# Tuning a minibinder against a Trichomonas HNH nuclease domain protein

The target is an HNH nuclease domain-containing protein from Trichomonas vaginalis, possibly represented here by a single domain. Its site consists mostly of strands and loops, with a mix of polar, basic and hydrophobic side chains.

Target sequence: MQHRYFGEYQIEEGIFEEEEKHEEEEEEEEKHEEKEVWATLVADDGYEISQPYPYKIRNRETGKVLTPVLNNLGHLSLTLRNYGTISMGRLVGMQWVPNPGKKTKVRHIDGDKLNNRKENLEWF

Starting minibinder, 79 residues: QLRIDIDTYRRDGDKWKLIDTIEYRKEQIEEPLEGYNSSNIEEKLEELGERLFLGIVQDLEDSYGYDAEDIEKEFTIYQ

All structures, and all verdicts on whether a swap strengthens, weakens or preserves binding, are computed rather than measured. Each candidate makes one swap in the current lead, the best design so far, and is compared with it.

## 1. Phe75Leu

Binder Phe75, in strand 3, has no lasting contact with the target. What does a leucine do here?

The candidate ranks worse. Leu75 makes no steady contact either, but the binder shifts, gaining contact with target Tyr83, Gly84 and Arg90 while strand 2 loses contacts with target Asn71 and Asn72. Altered packing within the binder may be responsible.

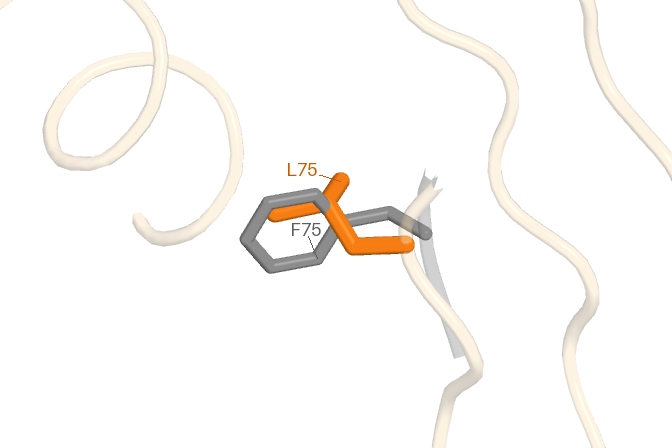
Phe75Leu, with the old side chain gray and the new one orange; target residues, blue in close-ups, are too distant to appear here. In every panel, a dashed line is a polar contact in that particular model; the discussion ignores those that don't recur across predictions.

## 2. Asp59His

In helix 2, binder Asp59 hydrogen-bonds to target His75. How does histidine compare?

It underperforms in silico, and the binder can no longer be placed reliably on the target. A bulkier, mostly neutral ring is probably a poorer partner for His75 than a compact carboxylate.

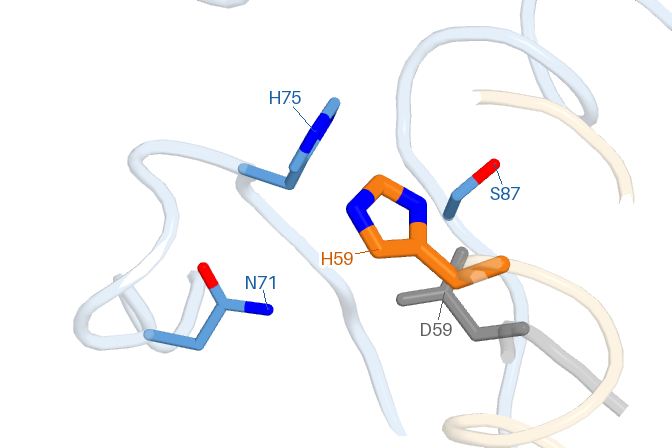
Asp59His beside target Asn71, His75 and Ser87.

## 3. Asn37Glu

Asn37 lies in a binder loop, without a steady target partner. What follows when it becomes glutamate?

This swap ranks worse. Glu37 also finds no partner. Binder Asp59 takes over from Tyr64 in resting against target His75, and binder Glu31 stops packing against target Asn59, but these changes do not clearly explain the result.

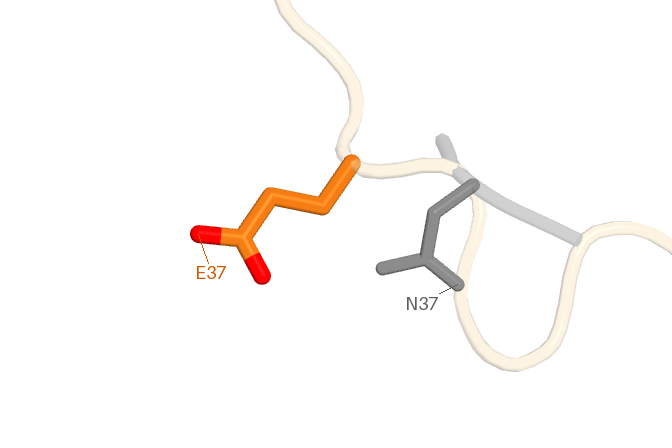
Asn37Glu, with no target residue near enough to draw.

## 4. Asp59Asn

What if binder Asp59, the hydrogen-bond partner of target His75, becomes the similarly sized asparagine?

The candidate ranks far worse, with no dependable bound arrangement. Since both asparagine and histidine fall short, the negative charge likely matters, beyond size or the ability to hydrogen-bond.

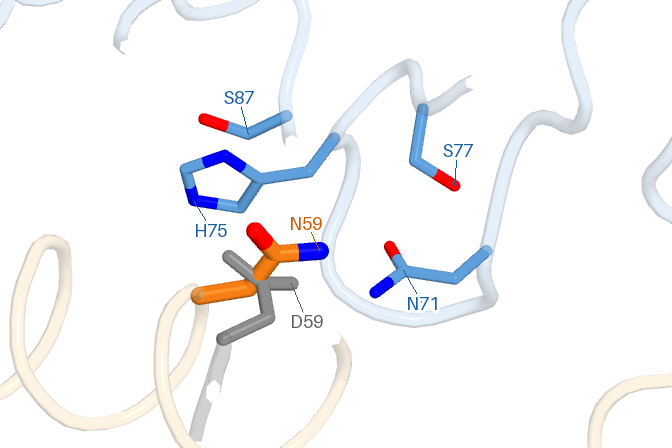
Asp59Asn among target Asn71, His75, Ser77 and Ser87.

## 5. Glu31Gln

Binder Glu31, in helix 1, hydrogen-bonds to target Tyr47 and Asn59 and lies against them and Leu66, while its backbone bonds to target Arg81. How does glutamine fare?

It underperforms by a wide margin in silico, leaving the binder's position uncertain. Glutamine keeps the length but loses the charge and turns an acceptor oxygen into a donor group, which may upset the hydrogen bonding.

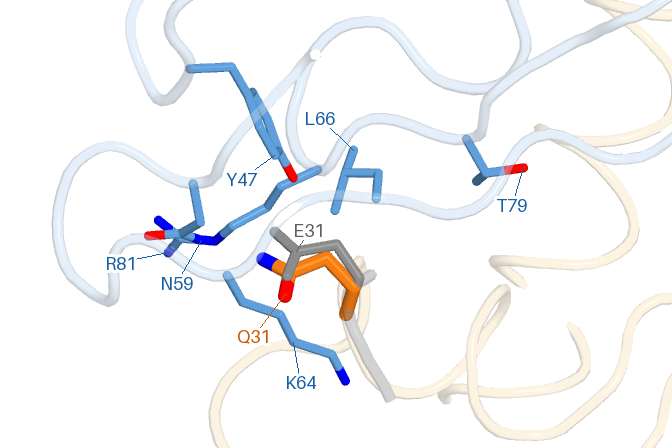
Glu31Gln with target residues including Tyr47, Asn59, Leu66 and Arg81.

## 6. Leu33Phe

Binder Leu33, in helix 1, only grazes target Arg81. What comes of placing phenylalanine there?

The design ranks worse. Phe33 has no stable target contact, and binder Glu30 engages target Tyr47, Asn59 and Leu66 as binder Glu31 loses its hydrogen bonds there. The larger ring may nudge the helix so that a less suitable glutamate faces this patch.

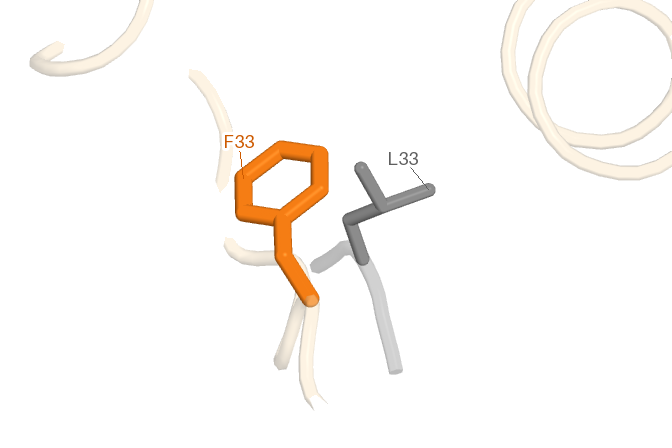
Leu33Phe, with no target residue within drawing range.

## 7. Glu31Arg

Binder Glu31 sits against target Tyr47, Asn59 and Leu66. What is the effect of arginine, with its opposite charge?

Arginine ranks worse, and no trustworthy complex emerges. It probably cannot replace glutamate as a hydrogen-bond acceptor. Charge alone seems an incomplete explanation, because neutral glutamine costs more.

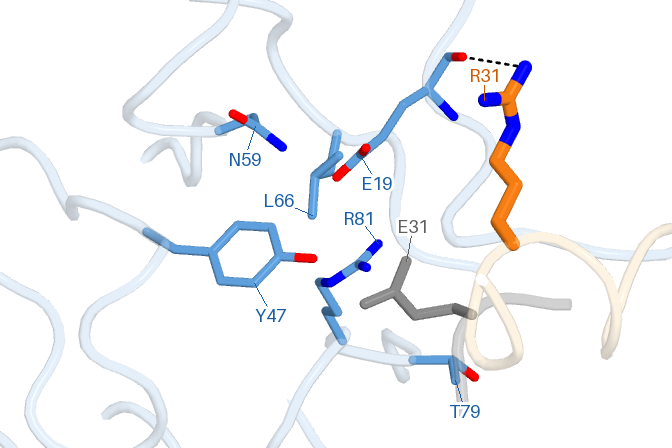
Glu31Arg with target residues including Glu19, Tyr47, Asn59 and Arg81.

## 8. Leu52Arg

From helix 2, binder Leu52 leans on target Thr79. How does the design respond to arginine here?

It ranks far worse and has no well-defined placement. A long, positive side chain may be hard to accommodate against this target strand.

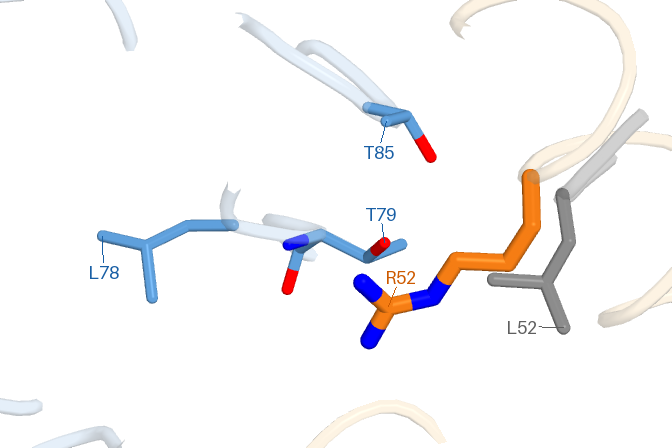
Leu52Arg overlaid on the earlier pose, near target Leu78, Thr79 and Thr85.

## 9. Asp20Asn

Binder Asp20, in strand 2, hydrogen-bonds to the backbone of target Asn72. What happens when its acid becomes an amide?

The candidate greatly outperforms the starting design in silico and becomes the current lead. Asn20 hydrogen-bonds to Asn72 and nestles against target Leu73. The binder shifts, so its Arg51 reaches target Asn82 and Gly84 and its Gln58 bonds to target Tyr83, while some packing against target Asn59, Val69 and Asn71 is lost. A neutral amide, able to donate as well as accept hydrogen bonds, plausibly suits this partly hydrophobic loop better.

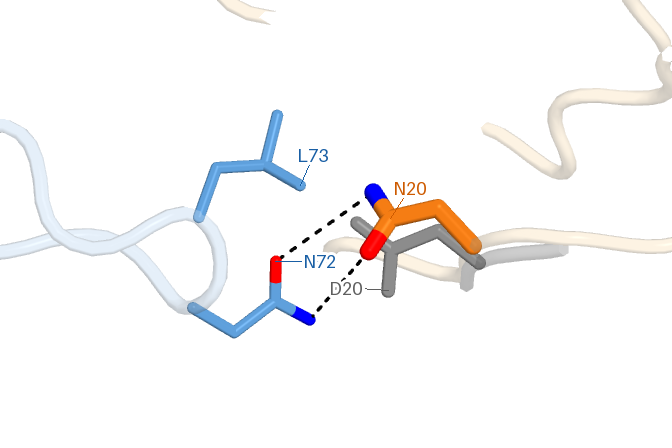
Asp20Asn next to target Asn72 and Leu73.

## 10. Pro32Leu

In the current lead, now carrying Asn20, Pro32 of helix 1 rests on target Thr79 and Arg81. Where does a leucine variant rank?

It ranks far worse. Leu32 touches the same residues, but the binder moves. Although some starting contacts return, binder Glu30 loses its salt bridge to target Lys64, and binder Arg51 loses contacts with target Asn82 and Gly84. Proline's compact, rigid ring may set how the helix is seated.

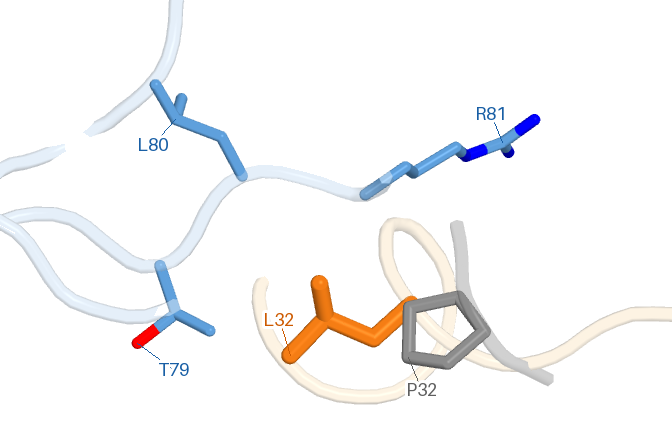
Pro32Leu against target Thr79, Leu80 and Arg81.

## 11. Leu33Ile

Binder Leu33 has no persistent target contact in the current lead. What does its isomer isoleucine bring?

This candidate ranks better and takes over as the current lead, keeping Asn20. The pose shifts, though Ile33 makes no steady contact either, so the contacts do not explain the gain. Taken with the phenylalanine result, it suggests that shape here influences helix 1 indirectly.

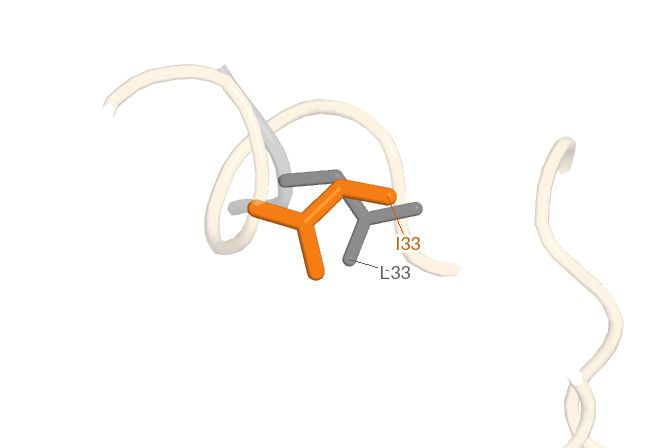
Leu33Ile, too far from the target for any of its residues to be shown.

## 12. Glu34Asp

Binder Glu34, in helix 1, now just brushes target Arg81. How does the shorter aspartate perform?

It underperforms heavily in silico, and the docking becomes unreliable. So faint a contact hardly explains this; aspartate's weaker tendency to form helices may contribute.

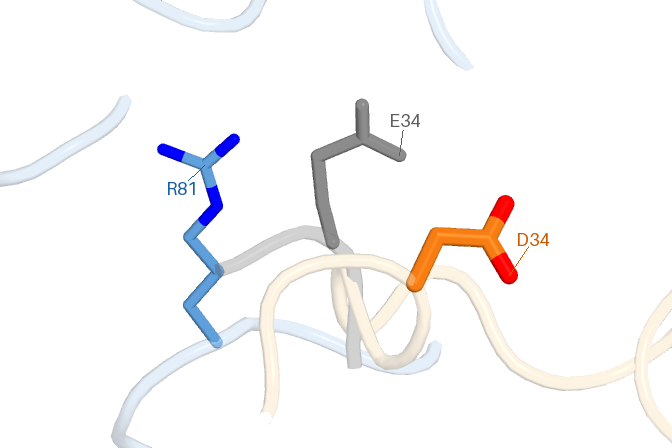
Glu34Asp superimposed on the earlier pose, beside target Arg81.

## 13. Gln58Asp

In helix 2, binder Gln58 hydrogen-bonds to target Tyr83 and lies along target Arg90. What does aspartate do in its place?

The design ranks far worse, with no convincing bound position. Although an acid could attract Arg90, aspartate is probably too short to reproduce glutamine's contacts and may weaken the helix.

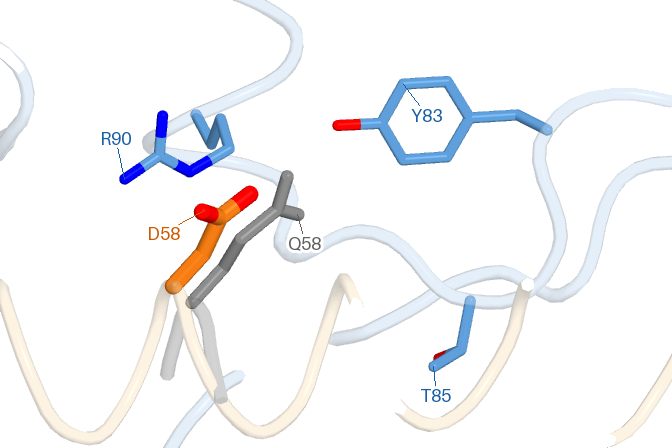
Gln58Asp laid over the earlier pose, with target Tyr83, Thr85 and Arg90.

## 14. Leu52Asn

Binder Leu52 now sits against target Thr85. What results from a polar asparagine here?

The candidate ranks about level, so the current lead keeps leucine. Asn52 retains the packing and hydrogen-bonds to Thr85's side chain and backbone. Elsewhere, binder Glu27 gains a salt bridge to target Lys64, while binder Glu34 replaces Pro32 against target Arg81 and nears the like-charged target Glu61. Gains and costs seem to cancel.

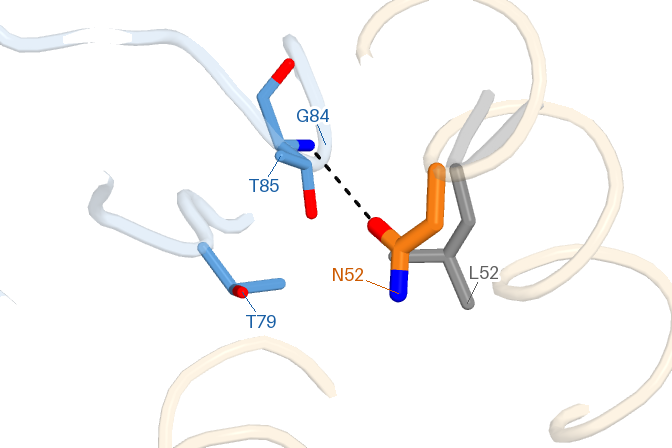
Leu52Asn alongside target Thr79, Gly84 and Thr85.

## 15. Leu54Arg

Binder Leu54 belongs to helix 2 and has no regular target contact. How does a swap to arginine turn out?

In silico, it underperforms by a large margin. The binder shifts, with Arg54 also lacking a steady partner. Contacts offer no explanation, but the charge may disturb the binder's own hydrophobic packing.

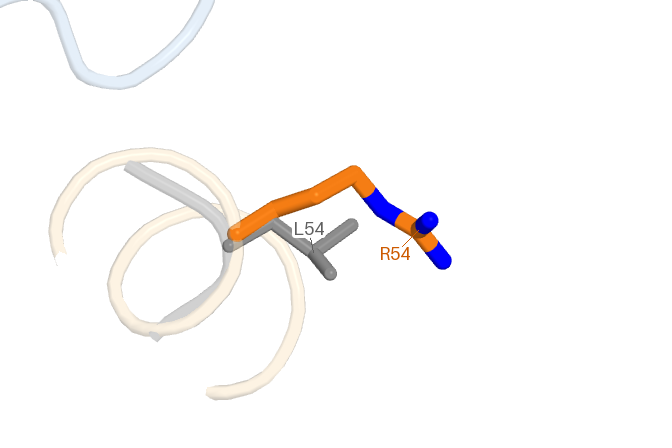
Leu54Arg, with no target residue close enough to appear.

## 16. Glu31Asp

Binder Glu31 still hydrogen-bonds to target Tyr47 and Asn59 and touches target Leu66. What happens with a shorter acid?

Aspartate ranks far worse. It keeps those contacts, but the pose changes. Some starting contacts reappear, while binder Asn20, Gln58 and Asp62 lose interactions with target Leu73, Tyr83 and Val106, respectively. The shorter reach probably pulls the rest of the interface out of alignment.

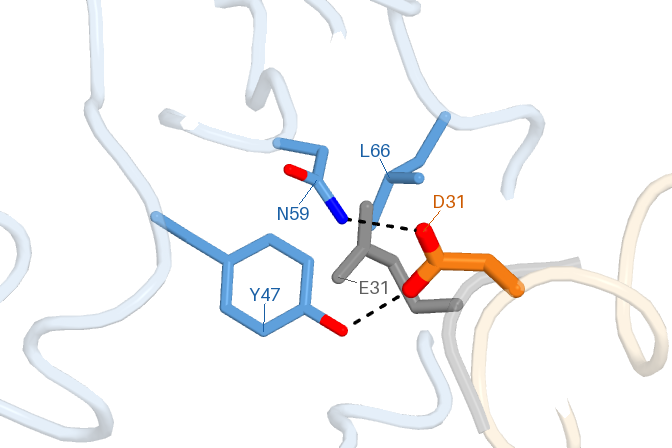
Glu31Asp facing target Tyr47, Asn59 and Leu66.

## 17. Ile22Ala

On strand 2, binder Ile22 presses against target Asn72. How does alanine compare?

The swap ranks far worse. Ala22 has no steady target contact, the binder shifts, and its Pro32 comes away from target Arg81. Isoleucine's bulk likely braces the strand against the target loop, and perhaps supports the binder's fold.

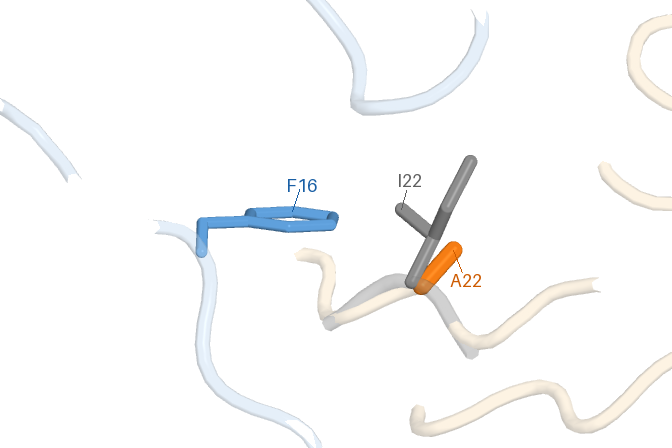
Ile22Ala, shown with target Phe16.

## 18. Pro32Leu

With Ile33 now beside it, binder Pro32 still meets target Thr79 and Arg81. What does leucine do in this setting?

It underperforms the current lead in silico. Leu32 retains Thr79 but not Arg81, and the binder adopts a different pose. Proline's shape appears to be preferred with either neighbor.

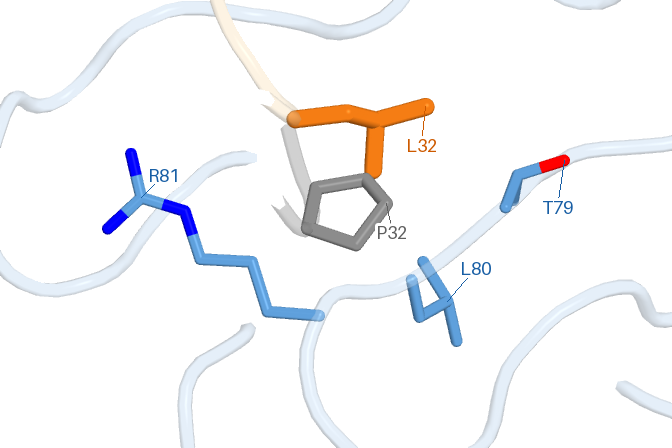
Pro32Leu near target Thr79, Leu80 and Arg81.

## 19. Glu31Leu

Binder Glu31 combines hydrogen bonds to target Tyr47 and Asn59 with packing against target Tyr47 and Leu66. How does hydrophobic leucine fare?

It ranks far worse, and the modelled complex is unreliable. Leucine's side chain cannot hydrogen-bond. Together, the swaps here suggest a need for both a carboxylate and glutamate's reach.

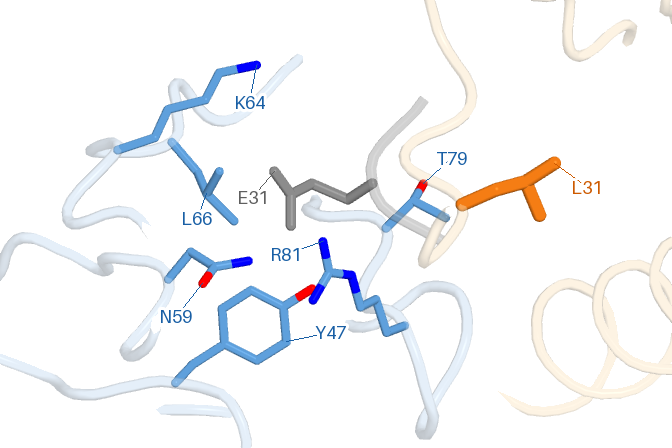
Glu31Leu placed on the earlier pose, with target residues including Tyr47, Asn59 and Leu66.

## What this target wants from a binder

The best design overall is candidate 11, which carries Asp20Asn and Leu33Ile. It ranks far better than the start, and its interface is predicted with confidence.

Final sequence: QLRIDIDTYRRDGDKWKLINTIEYRKEQIEEPIEGYNSSNIEEKLEELGERLFLGIVQDLEDSYGYDAEDIEKEFTIYQ

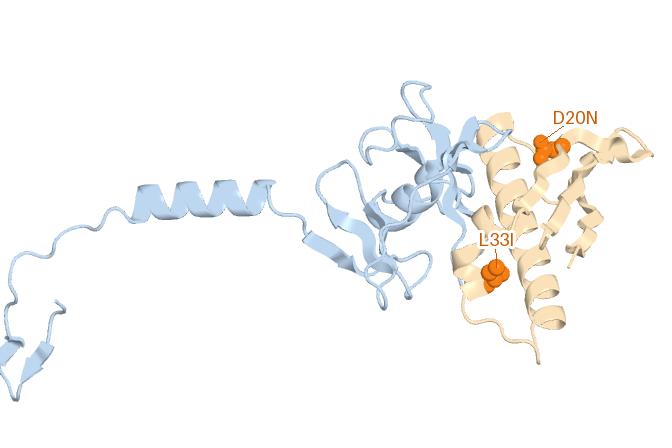
The whole final complex, with the target pale blue, the binder pale orange, and the Asp20Asn and Leu33Ile side chains as orange spheres.

On binder strand 2, the predictions favor a neutral amide at position 20 and a bulky isoleucine at 22, against the target's Asn72–Leu73 loop. In helix 1, they favor glutamate at 31 for target Tyr47, Asn59 and Leu66, and proline at 32 for target Thr79 and Arg81.

In helix 2, they favor glutamine at 58 for target Tyr83 and Arg90, and aspartate at 59 for target Asn71 and His75. Position 52 accepts mid-sized leucine or asparagine against target Thr85. Further modelled contacts, untested by swaps, include salt bridges from binder Glu30 and Asp62 to target Lys64 and Arg90, respectively, and binder Arg51 lying along target Asn82 to Gly84.

The predictions argue against removing the acids at binder positions 31 and 59, shortening residues 22, 31, 34 or 58, and putting leucine at 32 or arginine at 52. Positions with little target contact also matter: isoleucine is favored at 33, and binder Asn37, Leu54 and Phe75 each rank better than the replacement tried.